The target is a bacterial AMP-dependent synthetase/ligase domain-containing protein.

Target sequence: MSEECRTSGGDDLRRNSANFAPLTPLTFIRWSAHACPNRTAVIHGARRFTWRETYARCRQLASGLATRGIGAGDTVAAMLSNTPEMYECHFAVPMLSAVLNALNTRLDAGAIAFMLHHGAAKAIFVDREFSDTIATVLAKVERRMLVVDIDDPEYTAASGELWVADVASGSR

Starting binder sequence: GKNGYNVLQVYMEFLMAAIKKAGLDNKSIDDPKVQKFLEKQLKEHDKLAEKLENLPDDVKSVAVFVSIDPETGDMSMELVTSS

Folding the sequences together gives this model.
């Protein structure tokens, strides 16, 4: 049952496993929700969420998946635009010790069906934008899956869109 | 990428790299050195968010350039715009 509690000593008490919370994206977002709960974490078009709201949304999503039987070792697929919901899957799915498979939105139905079958996905998140494609995929997949439809009611004007360029650290 | 990721997703990806560069990737979130480092990087996120909030109406595109100091792991985020 317990294995690391046997290590004791003056300096070892500062680092024992009983109070060790590893630094991960999940522990960071939980920490940020308490450290700066009212500061803005997400800006996407007109949508804005604080660190507290972002953490709460991720927990609610994880809870919803868990009550529907998704847990450790399961694969959850996502066919979503780069919206807050897509990002939240990156936290919520690992909260369950599950694996996120973010699908390329440009794949055709046959390729998606192959990937869902090969990866044994138990659930798929689908942005409304891709619903017709996924309906075709489900007709090809002989296994039942939990389908979570994401209805993004907000429209973001083209001006002001965020584009991200990867820059290697330290120019040379 | 230009896949339209939101600011938080980009920030988190580089934050994990910055933590590794700072030599903190094997430490607890409760470690005071970790918390001090994270608070510093959150200030950079706040600055970027504030700049995005105040973008002129005529801006058509935005790019974020991130660099990580190879010795400290400190993130520097630069917002570049075009009309």
């Amino acid at each position: 049952m317990s294995e690391e509690c046997r290590t004791s000593g003056g300096d070892d008490l500062r680092r024992n496993s009983a109070n060790f919370a590893p630094l991960t994206p999940l522990t960071f977002i939980r920490w940020s929700a308490h450290a700066c709960p009212n500061r803005t974490a997400v800006i996407h078009g007109a949508r804005r969420f604080t660190w507290r709201e972002t953490y709460a949304r991720c927990r609610q999503l994880a809870s919803g998946l868990a009550t529907r039987g998704i847990g450790a070792g399961d694969t959850v697929a996502a066919m979503l635009s780069n919206t807050p919901e897509m990002y939240e899957c990156h936290f919520a799915v690992p909260m369950l010790s599950a694996v996120l498979n973010a699908l390329n939105t440009r794949l055709d139905a046959g390729a998606i069906a192959f990937m869902l079958h090969h990866g044994a996905a138990k659930a798929i998140f689908v942005d409304r934008e891709f619903s017709d494609t996924i309906a075709t995929v489900l007709a090809k997949v002989e296994r039942r899956m939990l389908v979570v439809d994401i209805d993004d009611p907000e429209y973001t004007a083209a001006s002001g869109e965020l584009w991200v360029a990867d820059v290697a650290s330290g120019s040379r | 990428g230009k896949n339209g990721y939101n600011v938080l997703q980009v920030y988190m990806e580089f934050l994990m790299a910055a933590i590794k560069k700072a030599g903190l990737d094997n430490k607890s979130i409760d470690d005071p050195k970790v918390q001090k480092f994270l608070e510093k990087q959150l200030k950079e996120h706040d600055k970027l968010a504030e700049k995005l909030e105040n973008l002129p109406d005529d801006v058509k595109s935005v790019a974020v350039f991130v660099s990580i100091d190879p010795e400290t792991g400190d993130m520097s985020m630069e917002l570049v715009t075009s009309s």

All structures and binding outcomes here are computer predictions, not measurements.

## Variant 1: L38I

L38, in the binder's second helix, rested against the target's F28 and W31. As far as predicted binding went, L38I was detrimental, and the starting design remained the template. Isoleucine reached the same rings, but binder M12, K27 and L42 lost contacts, perhaps because a β-branched side chain fitted differently.

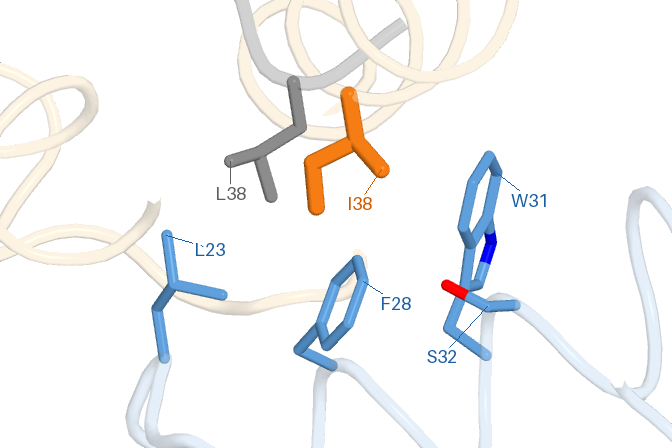
L38I near target F28 and W31, with the old side chain in gray, the new one in orange and target residues in blue. Here and below, any dashes link polar atoms that lie close in one sampled model; only those that persist from model to model count as bonds in the text.

## Variant 2: A49M

A49, also in the second helix, only grazed target I43. With A49M, the binder was predicted to bind more avidly, and this became the template. The pose shifted and methionine lay against target T40 and I43, probably covering surface that alanine was too short to reach.

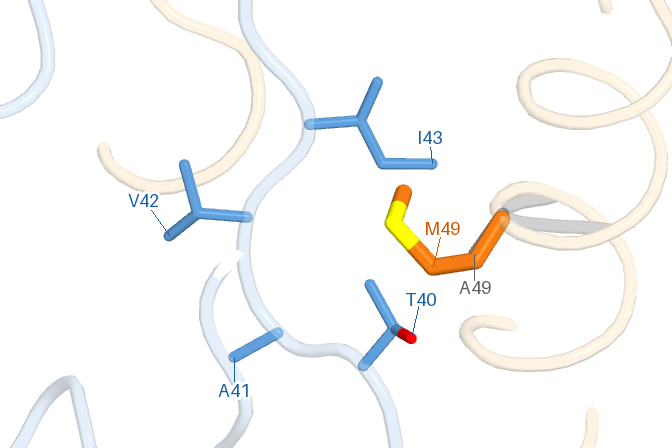
A49M beside target T40 and I43.

## Variant 3: N6Q

The binder's loop residue N6 hydrogen-bonded to target Y87 and the backbone of N82 and T83. Given N6Q, the binder was expected to bind no differently, so the template stayed. Glutamine gave up those bonds and merely brushed target I43 and H44. Either they mattered little, or new contacts from binder S28 and I29 to target A21 compensated.

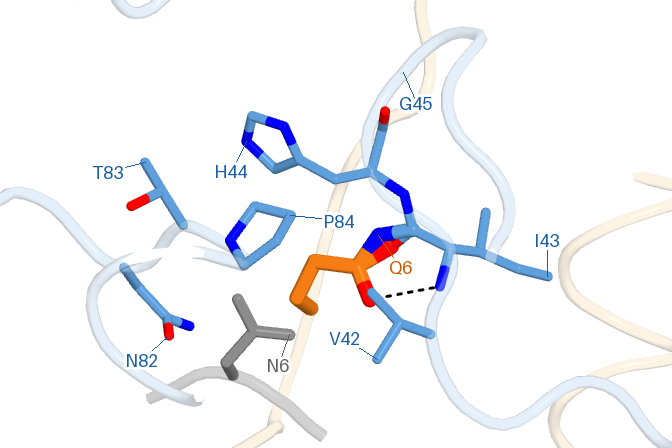
N6Q among target I43, H44, N82 and T83.

## Variant 4: N6E

N6E replaced the same hydrogen-bonding asparagine with an acid. It had essentially no effect on predicted binding and was not kept. Glutamate held on to target N82 with a hydrogen bond, again suggesting a tolerant position.

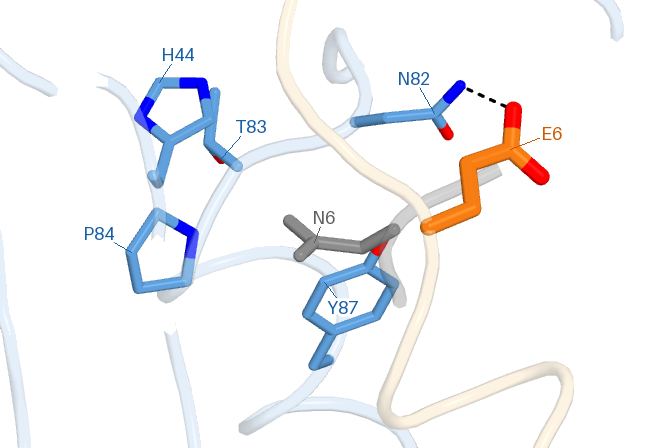
N6E with target N82, T83 and Y87.

## Variant 5: N6Q, I19M, V34T

N6Q returned alongside substitutions at I19 and V34, which both touched target L23. For modelled binding, the combination was detrimental and was dropped. In a shifted pose, Q6 had no lasting contact, M19 reached target L23, T27 and W31, and T34 moved to W31. Binder Y11 and M12 lost target F28. Since N6Q alone was neutral, the other two substitutions were the likelier cause.

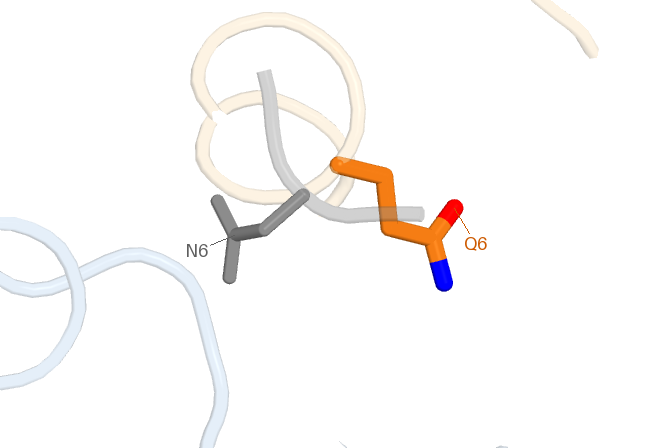
N6Q, with the old binder laid onto the new pose and no target residue close enough to draw.

## Variant 6: Q9L, L24I, Q35Y

Q9, in the binder's first helix, touched target Y87 and hydrogen-bonded to H90, while L24 and Q35 skimmed target L23 and W31, respectively. With these substitutions, the binder was predicted to bind far less avidly, and the template was unchanged. The variant could not be placed reliably on the target, leaving no contacts to explain the drop.

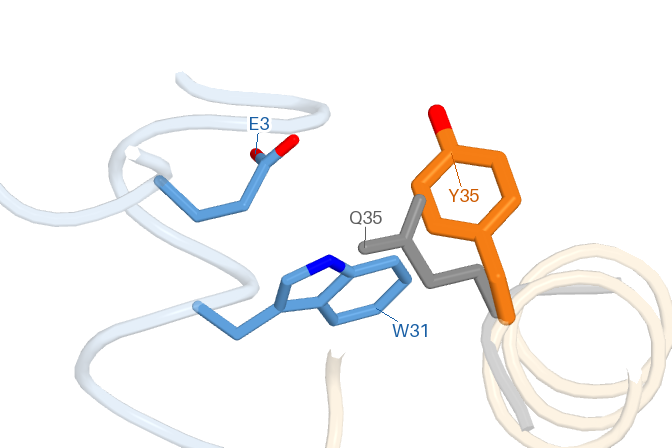
Q35Y near target E3 and W31, with the variant laid onto the earlier design's pose.

## Variant 7: Q9M, H45Y

Q9 was changed again, this time with H45, which lay against target W51 and hydrogen-bonded to the backbone of A41. Given both substitutions, the binder was expected to bind better, and the pair entered the template. M9 lost the hydrogen bond to target H90 but nestled among Y87, H90 and F91. Y45 kept its bond and leaned on both A41 and W51. Fuller hydrophobic burial plausibly helped, though neither substitution was tested alone.

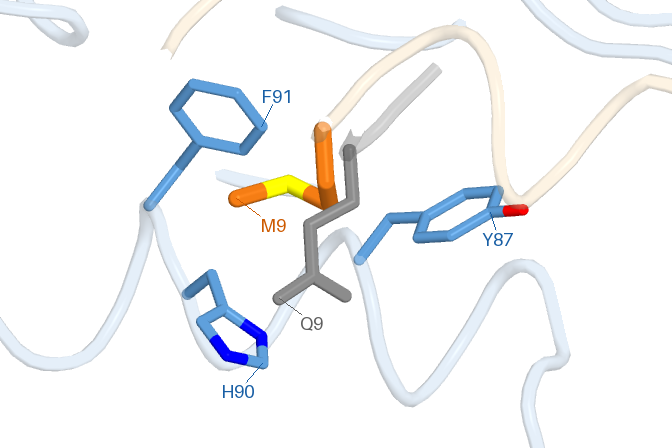
Q9M against target Y87, H90 and F91.

## Variant 8: M16I, Y45N

Binder M16 covered target T24, P25 and F28, and Y45 engaged A41 and W51. M16I with Y45N greatly weakened predicted binding, so the template stood. Both replacements made only glancing contact, the pose moved, and binder M9 and M12 lost target F91 and W51, respectively. Shortening side chains on both helices probably left the interface underfilled.

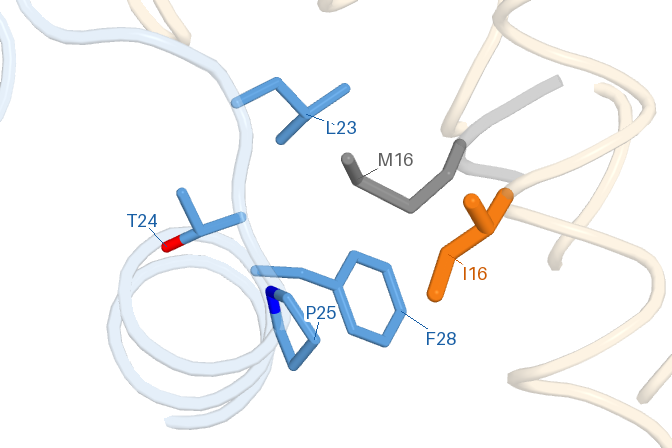
M16I near target T24, P25 and F28.

## Variant 9: M9Q, K27L, M49L

Binder M9 sat among target Y87, H90 and F91, K27 grazed A21 and L23, and M49 touched I43. In terms of computed binding, this trio was detrimental and was discarded. The pose shifted, L27 stayed peripheral, and L49 met target T40, A41 and I43. Q9 regained its hydrogen bond to H90 but missed F91, consistent with methionine suiting this aromatic patch better.

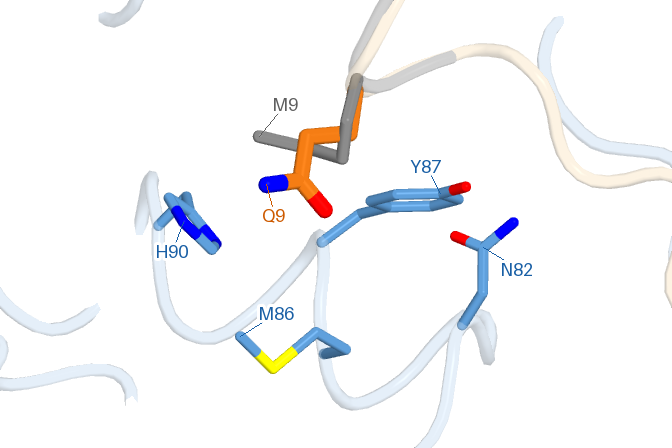
M9Q near target Y87 and H90, with the old binder laid onto the new pose.

## Variant 10: L8M, M16S, E53D

Binder L8 touched target W51 and F91, M16 spanned T24, P25 and F28, and E53 touched I43 and hydrogen-bonded to T40. With all three replaced, the binder was predicted to bind less avidly, and the template was retained. M8 traded F91 for A41 and Y87, and D53 formed a salt bridge with target R48. S16 made no stable contact, so the lost methionine was a plausible cause, as in variant 8.

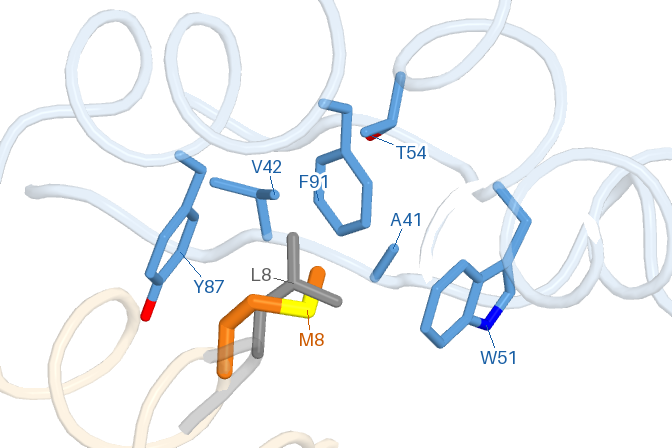
L8M among target A41, W51, Y87 and F91.

## Variant 11: L24I

The binder's loop residue L24 only skimmed target L23. Given L24I alone, the binder was expected to bind much as before, and the substitution was not adopted. Isoleucine was just as marginal, which pointed toward Q9L or Q35Y as the problem in variant 6, albeit on an earlier template.

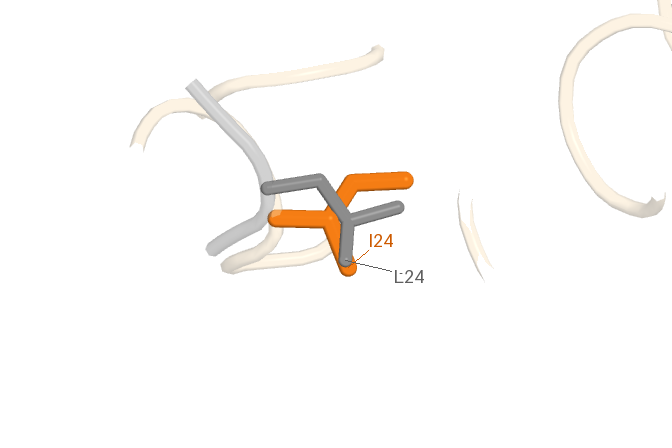
L24I, with no target residue near enough to draw.

## Variant 12: Y5N, P32N, L42T

Binder Y5 hydrogen-bonded through its backbone to target I43 and Y87, P32 had no regular partner, and L42 touched W31, C36 and W51. Together, the substitutions left predicted binding about the same, and none was kept. N5 preserved the bond to Y87, N32 stayed clear of the target, and T42 only brushed W31 and C36. The contacts did not explain why these losses were tolerated, though binder Q35 did settle against W31.

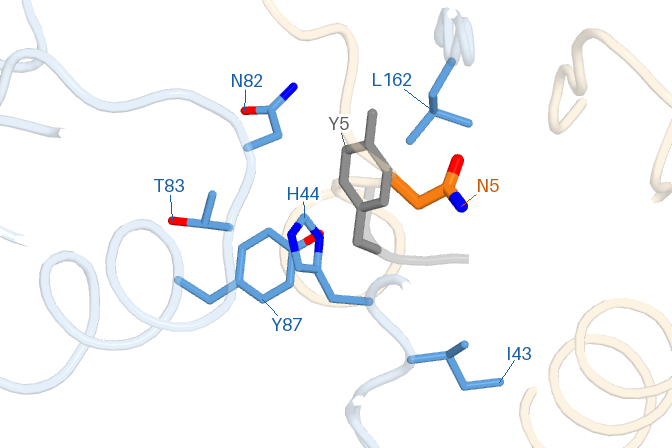
Y5N near target I43 and Y87.

## Variant 13: L15M, K27Q, I29T

Binder L15 rested on target F28, K27 grazed A21 and L23, and the binder's I29 lay across L23, T27 and W31. As for predicted binding, the set was detrimental, leaving the template in place. The pose shifted, with M15 still on F28 and Q27 still marginal. T29 hydrogen-bonded to the backbone of target A21 but lost T27 and W31, perhaps a poor trade for hydrophobic contact.

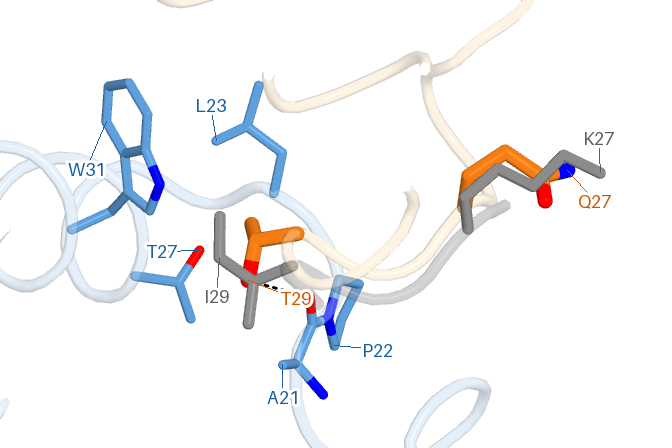
I29T and K27Q beside target A21, L23, T27 and W31.

## Variant 14: N6Y, M12S, E39R

Binder N6 contacted target N82 and Y87, and E39 touched W31. M12 was surrounded by the target's P25, F28, I29, W51 and F91. With these substitutions, the binder was modelled as binding less avidly, so they were set aside. In a shifted pose, Y6 kept N82 and R39 kept W31, but S12 retained only P25. Emptying that hydrophobic pocket seemed the likeliest cost.

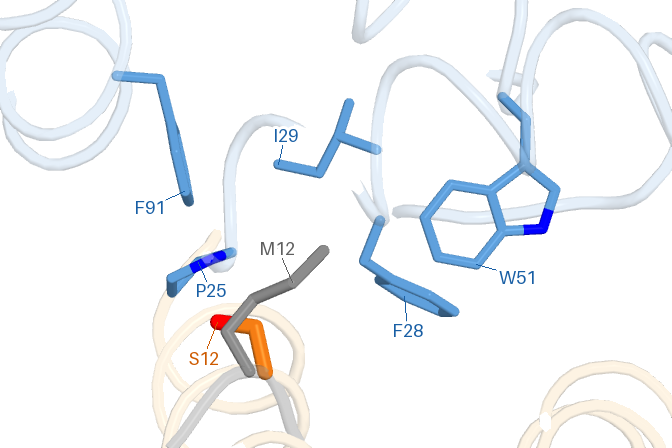
M12S among target P25, F28, I29, W51 and F91.

## Variant 15: N3D, N6E, E39L

Binder N3 had no consistent target contact, N6 met N82 and Y87, and E39 lay on W31. Given these three substitutions, the binder was expected to bind better, and all were kept. The pose shifted, D3 brushed target H44 and G45, and E6 hydrogen-bonded to N82. L39 stayed on W31, where leucine may suit the indole ring better than a charged side chain. N6E had been neutral on an earlier template, but no single substitution could be credited.

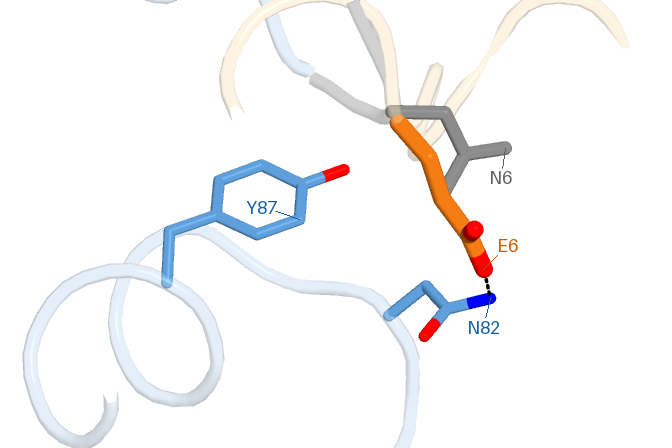
N6E beside target N82 and Y87.

## What the target wants

Variant 15 was the best design, carrying N3D, N6E, Q9M, E39L, H45Y and A49M. It had a confidently modelled interface and was predicted to bind far better than the start.

Final binder sequence: GKDGYEVLMVYMEFLMAAIKKAGLDNKSIDDPKVQKFLLKQLKEYDKLMEKLENLPDDVKSVAVFVSIDPETGDMSMELVTSS

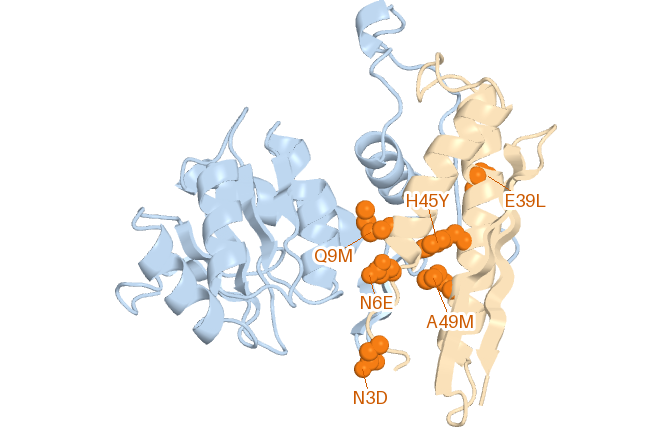
The final complex, with the target in pale blue, the binder in pale orange and side chains that differ from the start as orange spheres.

The predictions favor hydrophobic side chains covering the target's aromatic surface. On the binder's first helix, that means leucine at 8 and methionines at 9, 12 and 16, spanning target P25, F28, W51, Y87 and F91. Binder I29, L38 and L39 cover target W31. Further along the second helix, tyrosine at 45 suits target A41 and W51, and methionine at 49, the only gain isolated to one substitution, reaches I43. In the final model, binder D46 and E50 also form salt bridges with target R39.

Binder positions 6 and 24 appear tolerant, as may 5, 32 and 42. The predictions argue against isoleucine at 38 and the pairing of Q9L with Q35Y. They also disfavor shorter or more polar residues at 12, 16, 29 and 45, although those were only tried in combinations. New hydrogen bonds or salt bridges did not rescue the variants that gave up hydrophobic contact at these positions.